Shaping a nanobody against a pyridoxamine 5'-phosphate oxidase family protein

The chemical problem at this site is a mixed surface. Prolines, alanines and aromatic rings offer nonpolar contact, but they lie among charged side chains and loops whose backbone groups need water or a hydrogen-bonding partner. A binder has to cover the first kind of surface without stranding the second. The target was a pyridoxamine 5'-phosphate oxidase family protein from an Anaerolineales bacterium, possibly a single domain of it, and the binder was a 112-residue nanobody. All structures and binding effects described here came from computed models of the complex, and none was measured.

Target sequence: MSTQTIPAKAPARLLQERNIWLATNRPDGRPHLTPIWFIWQEDKIFICMKPDSVKARNLAANNAVALSLEDGSDVVICEGTAEYVAPPWSPALMAAFKAKYNWQIDEDKDYGHVMAITPQKWLSWGPA

Starting nanobody: EVQLVESGGGLVQAGGSLRLSCVASGITLGDGDMAWYRQPPGNERDWVATIVKYLIYYADSVKGRFTVSRDNAKNTLYLQMNSLEPEDTATYYCWDKSEKIWGQGTLVTVSS

Predicted structure:
Amino acid sequence: MSTQTIPAKAPARLLQERNIWLATNRPDGRPHLTPIWFIWQEDKIFICMKPDSVKARNLAANNAVALSLEDGSDVVICEGTAEYVAPPWSPALMAAFKAKYNWQIDEDKDYGHVMAITPQKWLSWGPA
Amino acid sequence: EVQLVESGGGLVQAGGSLRLSCVASGITLGDGDMAWYRQPPGNERDWVATIVKYLIYYADSVKGRFTVSRDNAKNTLYLQMNSLEPEDTATYYCWDKSEKIWGQGTLVTVSS
């Protein structure tokens, strides 16, 4: 069973870029698309959301996702699956959200729901 | 003061069932974030299950065998454990995210 290799340009861009577009599946099959803040760490993409959000409900029913960085000419797309990350979260993950977004996720009463996305397929093209 | 108190642990044969309770005092559980963890002898604490609003997540090792529920009238979180295996032997803890507190734990021993 094979896994698809991350494009060489993706790690640096995932560390630096602030927004990623997240596609999830509604229960009736209609797509849902929203930008979200994210952390690239341990070969996974971590996101933090409200537990009662549309995307949290979608992911609970169907954990398949697609993600795209913002540049439509220098493209990085990831397809994968999301898994719940139980608190308390690791110090490294909390430090990463704090450093990138000035966000203390463990102190946010509204955003208490972390998912880890495991990439399964990458699509990439454009200059580099 | 805010406390979580687990109960319902004990000795059970493999294949058996137990129901654990976690009674909260000093806070109202409501639909807040709560979890069950377990610590096998000589090992680190492992996540078992989480309930967040109406969403429930389970560790792969317990999926299909364990069920989380809560009873707000009794301010109690439950863990129903079925088809118990010796590997389920551990001290079980409940955890409240909002107060960041643990209960004292209840020991479950599963014999073959």

Numbering is sequential along each chain and follows no antibody scheme. In the starting model, the nanobody's CDR2 lay across the target's P51 and D52, the helix bearing A56, R57 and A60, and the strand residues Y84 and H113. From the nanobody framework, W47 rested on target Y84 and A86, and Y37 hydrogen-bonded to the backbone of target P87. CDR3 reached the target's P87, P88, W89 and G112, and the acidic D106 and E107. Each trial was made from, and compared with, the best design so far.

1. The first trial combined V52G and I56T in CDR2, and predicted affinity was lower. The nanobody's V52 had rested against target P51, whereas its I56 had no consistent partner. The variant could not be placed on the target with confidence. Glycine removes a nonpolar side chain and loosens the backbone, which may have mattered, but the two changes could not be separated. Neither was kept.

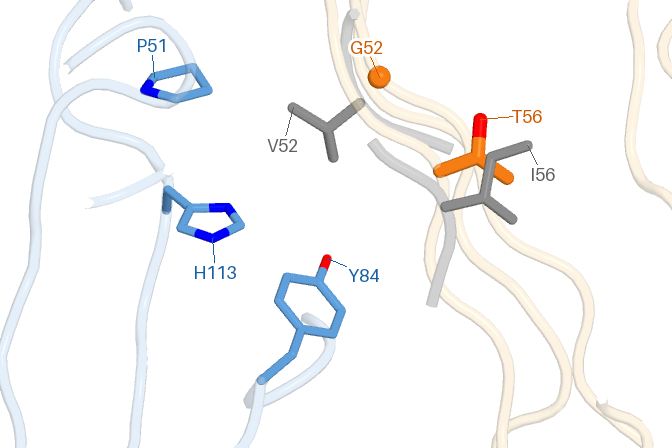
V52G and I56T near target P51, Y84 and H113, with old side chains in gray, new ones in orange and target residues in blue. In every panel, a dashed line is a polar contact in that particular model; the description keeps to bonds found in a majority of the models.

2. With L55I in CDR2, predicted affinity was about the same. The leucine had lain against the target's helical A56 and A60, while the isoleucine only grazed target P51. Elsewhere, binder Y37 and W102 picked up target P88, and binder K97 met target D106, perhaps offsetting the loss. The starting design remained in place.

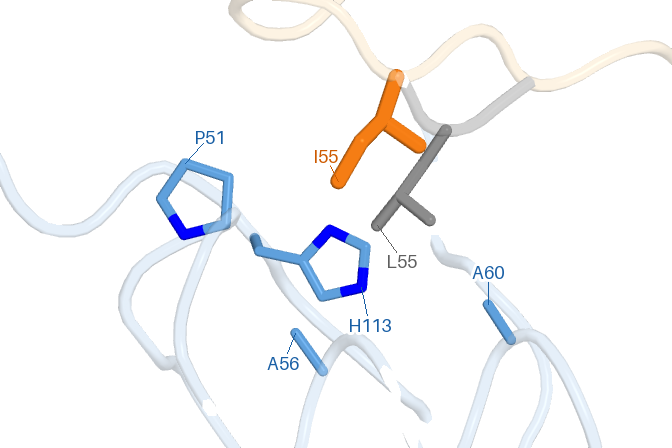
L55I with target P51, A56, A60 and H113.

3. D33Y, in CDR1, increased predicted affinity. The aspartate had scarcely reached target G112, but the tyrosine lay against target Y84 and hydrogen-bonded to it. Binder T50 also gained a hydrogen bond to that residue and binder L55 reached target P51, although binder W95 lost target P88. A broad ring probably suited this partly nonpolar surface better than a short carboxylate, which is costly to remove from water. This became the best design so far.

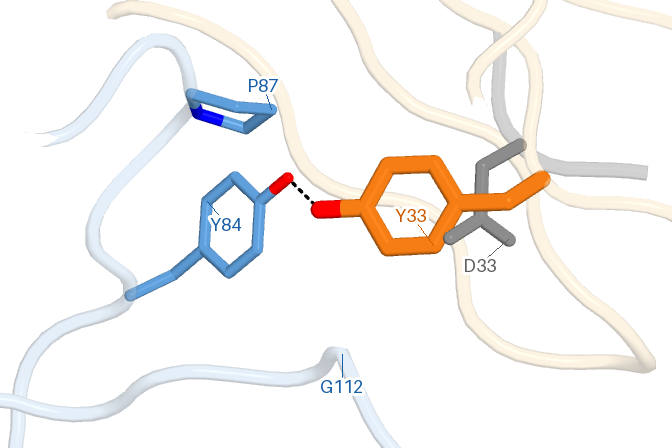
D33Y with target Y84, P87 and G112.

4. Computed binding went down with Y57F in CDR2. The nanobody's tyrosine had sat against target Y84 and H113 and formed a hydrogen bond with the histidine. Phenylalanine kept the contact with both rings but had no hydroxyl to offer. Since little else moved, apart from binder Y37 gaining target P88, the missing hydrogen bond was the likely cost. Tyrosine was retained.

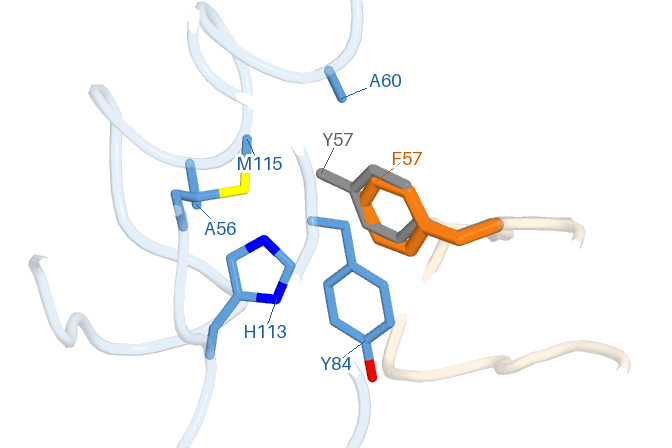
Y57F with target A56, A60, Y84, H113 and M115.

5. Y33L in CDR1 gave a lower predicted affinity. The leucine settled against target P87 and gave up both the packing and the hydrogen bond that tyrosine had made with target Y84. Binder L55 also lost target A56. New contacts with target P88 and a salt bridge from binder K53 to target D52 did not make up the difference, suggesting that a branched aliphatic group was a poor stand-in for the ring. The change was dropped.

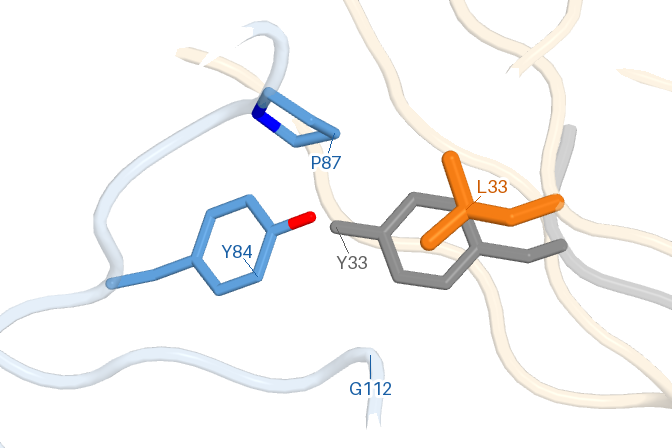
Y33L with target Y84, P87 and G112.

6. When Y57T was introduced in CDR2, predicted affinity decreased sharply. No reliable arrangement of the complex emerged, so there were no new contacts to read. Threonine has a hydroxyl but holds it close to the backbone, and it probably could neither reach target H113 as tyrosine had nor cover target Y84. Y57 stayed in the nanobody.

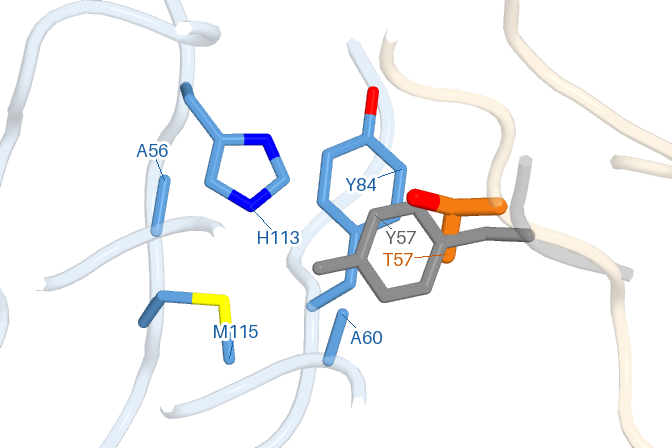
Y57T with target A56, A60, Y84, H113 and M115.

7. With V52M in CDR2, computed binding went up. Valine had touched only target P51, while methionine kept that contact and extended to target Y84 and H113. Binder Y33 also came to rest on target G112. The longer, flexible side chain seemed to fill space between the proline and the aromatic rings, surroundings that suit a polarizable sulfur. The design carrying Y33 and M52 became the best so far.

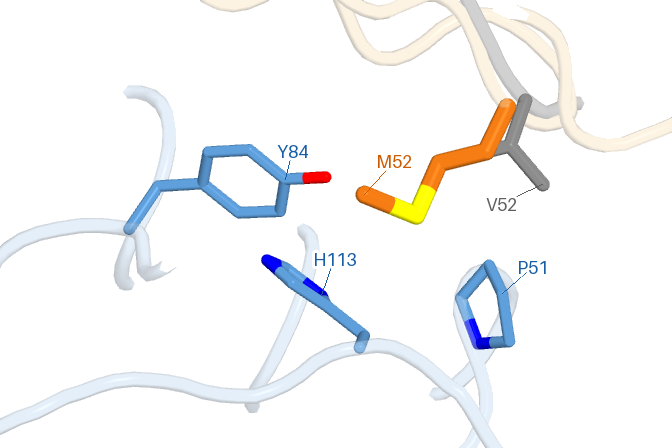
V52M with target P51, Y84 and H113.

8. Y33L was tried again, now alongside M52, and predicted affinity decreased. In this setting the CDR1 tyrosine had lain against target P87 and G112, with hydrogen bonds to target Y84 and the G112 backbone. Leucine preserved the nonpolar contacts but lost the hydrogen bonds, and binder K53 left target P51 while forming a salt bridge with target D52. The trial could not distinguish the loss of the hydroxyl from the loss of the flat ring. Tyrosine was kept.

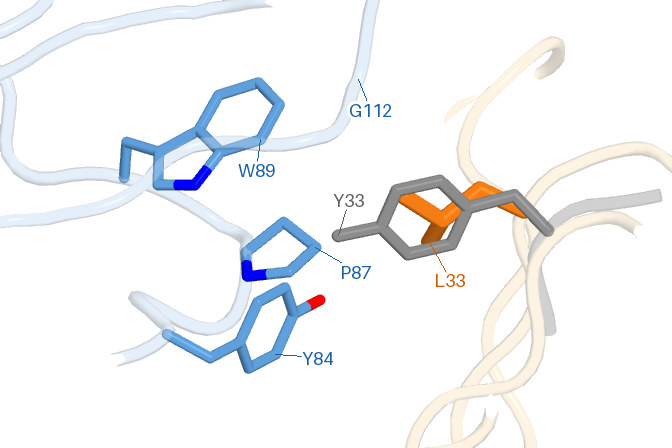
Y33L with target Y84, P87, W89 and G112.

9. Predicted affinity was far lower after Y57K in CDR2. The modelling gave no trustworthy placement for this nanobody. Lysine is long enough to reach some distance, but it would have put a flexible chain and a positive charge where a ring had fitted against target Y84 and H113, plausibly a poor exchange. It was not carried forward.

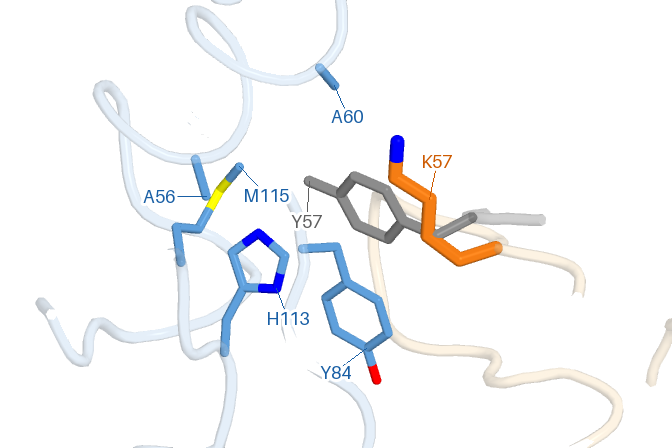
Y57K with target A56, A60, Y84, H113 and M115.

10. K97R, in CDR3, left predicted affinity essentially unchanged. The lysine had hydrogen-bonded to the backbone of target D108, and arginine added bonds to the backbone of target I105 and Y111. A guanidinium group is well suited to several carbonyls at once, but such bonds replace others made with water, which may be why they brought no net gain. Lysine remained for the next trial.

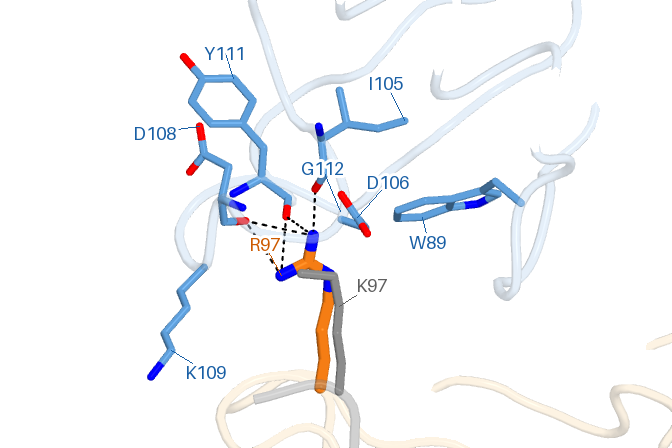
K97R with target W89, I105, D106, D108, K109, Y111 and G112.

11. The CDR2 change Y57V lowered predicted affinity. Valine still touched target Y84 but lost target H113 altogether, and binder L55 took up contact with the histidine instead. Binder M52 lost target Y84, and binder K53 lost target P51 and D52, while CDR3 gained contacts at target P88 and W89. Removing the ring apparently disturbed the seating of the surrounding loop, and the change was discarded.

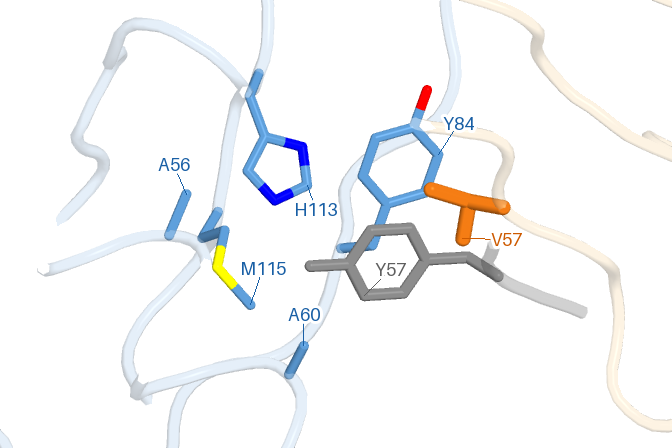
Y57V with target A56, A60, Y84, H113 and M115.

12. Y57M at the same position sent computed binding down steeply. Methionine reached both target Y84 and H113 but lacked the hydrogen bond to the histidine. Binder M52 lost target H113, and the other neighbors shifted much as they had with valine. The contacts did not explain why methionine fared worse than the smaller valine, but touching the same target residues was evidently not enough to replace tyrosine, which stayed.

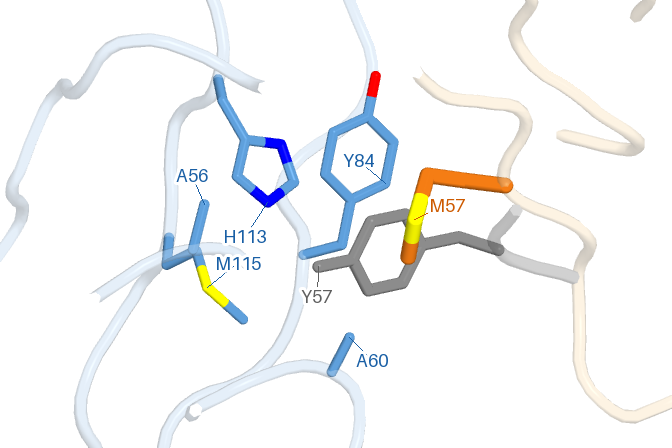
Y57M with target A56, A60, Y84, H113 and M115.

13. Computed binding held roughly steady with Y33F in CDR1. Phenylalanine lay against target P87 and G112, as tyrosine had, without the hydrogen bonds to target Y84 and the G112 backbone. Leucine had touched the same residues and fared worse, so the aromatic ring appeared to matter more here than the hydroxyl. This contrasted with binder position 57, where the same substitution had been costly. With no gain, Y33 was kept.

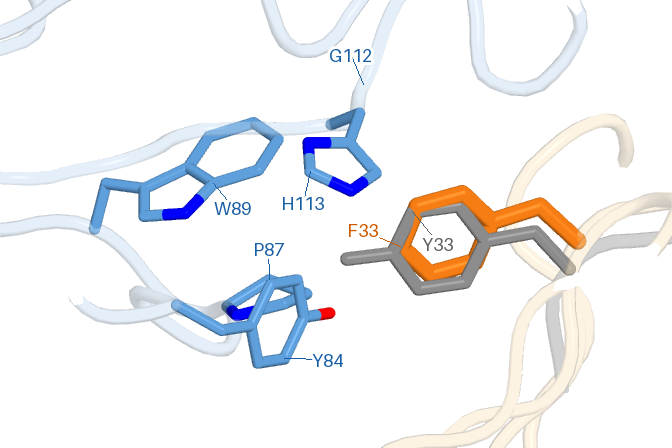
Y33F with target Y84, P87, W89, G112 and H113.

14. L55I in CDR2 was paired with S98R in CDR3, and predicted affinity was higher. The leucine had touched target P51 and A56, whereas isoleucine lay along the target helix at A56, R57 and A60 and also met H113. The serine had had no steady partner, and arginine only brushed target K109. Binder K97 gained target G112, while binder K53 lost target P51. Better coverage of the helix was a possible cause, but L55I had been neutral in the starting design and S98R was never tested alone, so neither could take the credit. Both entered the best design so far.

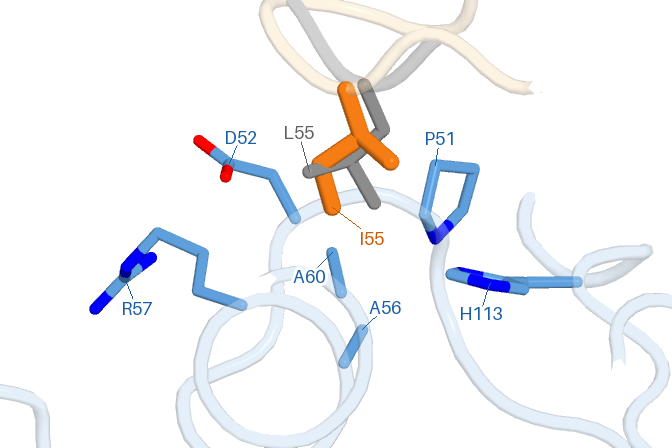
L55I with target P51, D52, A56, R57, A60 and H113.

15. Reversing the earlier CDR2 change with M52V made predicted affinity much lower. Valine again reached only target P51, giving up target Y84 and H113, and binder Y33 lost its packing against target G112. A new hydrogen bond from binder K100 to the backbone of target D106 did not compensate. The result mirrored trial 7 and supported the idea that the longer side chain both filled space and helped seat the CDR1 ring. Methionine was retained.

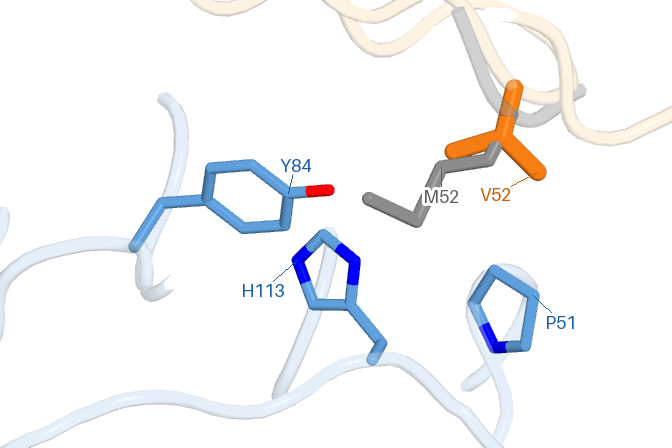
M52V with target P51, Y84 and H113.

16. Predicted affinity increased with K97Y in CDR3. The lysine had touched target G112 and hydrogen-bonded to the backbone of target D108 and Y111. Tyrosine bonded to the backbone of the same residues and also fitted against target W89, D108, K109, Y111 and G112. Binder R98 settled onto target K109, though binder K100 lost its salt bridge to target E107. Because arginine's extra hydrogen bonds at position 97 had not helped, the gain probably came from the ring filling this recess while still satisfying its backbone. This became the best design so far.

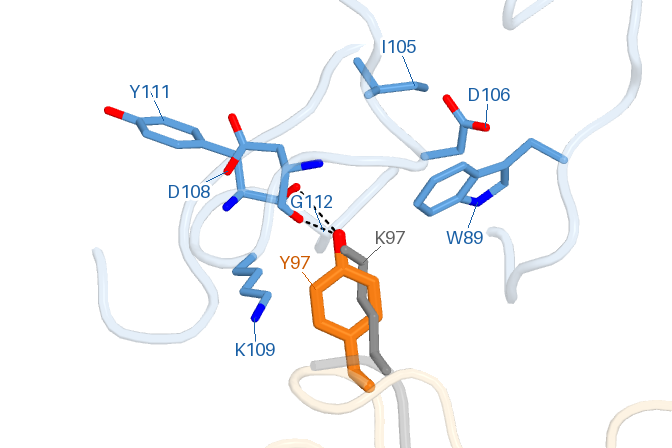
K97Y with target W89, I105, D106, D108, K109, Y111 and G112.

17. T50S in CDR2 and Y97S in CDR3 together decreased predicted affinity by a large margin. The serine at binder position 50 kept threonine's hydrogen bond and packing with target Y84. The serine at 97 held none of tyrosine's contacts with target W89 or the D108 to G112 loop, and binder R98 lost target K109. The emptied recess was the likelier cause, although a cost from losing threonine's methyl group could not be excluded. Neither change was adopted.

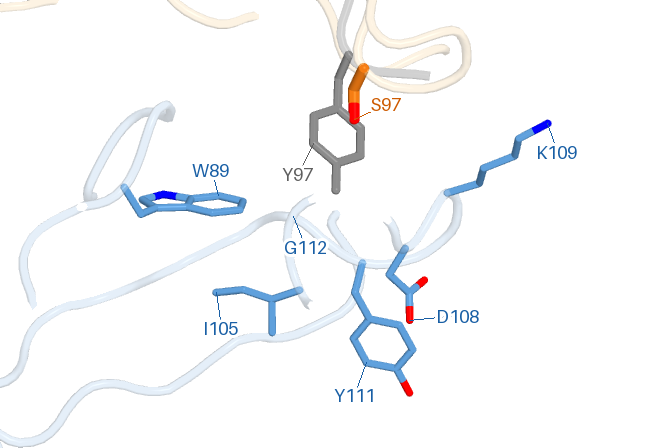
Y97S with target W89, I105, D108, K109, Y111 and G112.

18. With Y33A in CDR1, predicted affinity was far lower. The tyrosine had by now been resting on target P51 and G112, with hydrogen bonds to target Y84 and the G112 backbone, and alanine made no lasting contact. The effect spread to CDR3, where binder Y97 gained target P87 but lost its bond to the target D108 backbone, and both Y97 and R98 lost target K109. The ring at 33 therefore seemed to help position the neighboring loop as well, and it was kept.

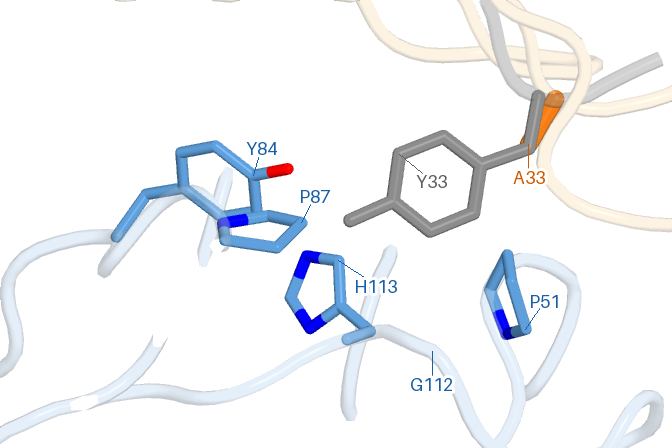
Y33A with target P51, Y84, P87, G112 and H113.

19. Computed binding went down markedly with Y57W in CDR2. Tryptophan kept the tyrosine's contacts with target A60, Y84 and H113 and added target M115, but lost the hydrogen bond to the histidine. That loss alone hardly explained a larger drop than phenylalanine had caused in an earlier design, so the bulkier ring may also have fitted poorly. The change was not kept.

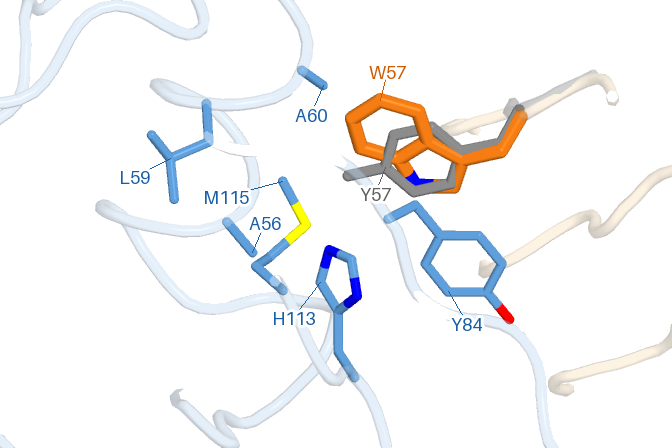
Y57W with target A56, L59, A60, Y84, H113 and M115.

The best design overall was the one from trial 16, carrying D33Y, V52M, L55I, K97Y and S98R. Its predicted affinity was far higher than that of the starting nanobody, and its interface was modelled with confidence. In the final model, binder R98 also formed a salt bridge with target D110.

Final nanobody: EVQLVESGGGLVQAGGSLRLSCVASGITLGDGYMAWYRQPPGNERDWVATIMKYIIYYADSVKGRFTVSRDNAKNTLYLQMNSLEPEDTATYYCWDYREKIWGQGTLVTVSS

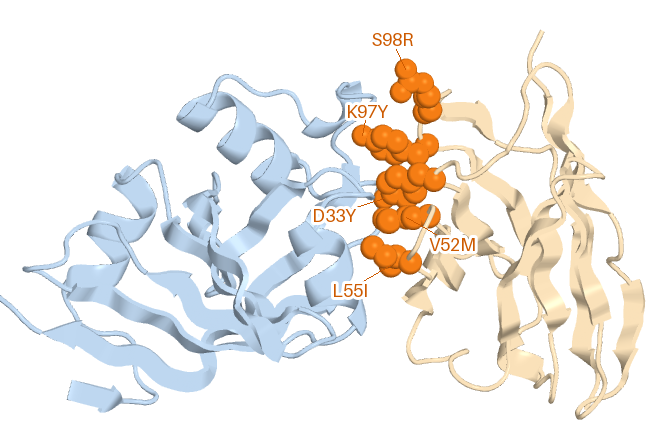
The whole final complex, with the target in pale blue, the nanobody in pale orange and the side chains that differ from the start as orange spheres.

For this target, the predictions favored close filling of the surface around its P51, Y84, H113 and G112, and of the recess beside its W89. Binder positions 33, 52, 57 and 97 appeared to carry most of that work. Position 33 needed an aromatic ring, with tyrosine and phenylalanine about equal. Position 52 favored a long nonpolar methionine reaching from target P51 to H113. Position 57 was the strictest, accepting only tyrosine among the residues tried, probably for its combination of ring size and a hydrogen bond to target H113. Position 97 favored a tyrosine that covered the target's D108 to G112 loop while bonding to its backbone.

Around these, the favored design had I55 along the target helix and R98 near target K109 and D110, supported only as a pair. It also kept Y37, W47, T50 and W95 against the target's Y84 to P87 stretch, though none was tested alone. The predictions argued against small or aliphatic residues at 33, a shorter side chain at 52, any of the tested replacements at 57, and probably a small residue at 97. They also argued against relying on added contacts alone, since neither extra hydrogen bonds from arginine at 97 nor the wider reach of tryptophan at 57 raised predicted affinity.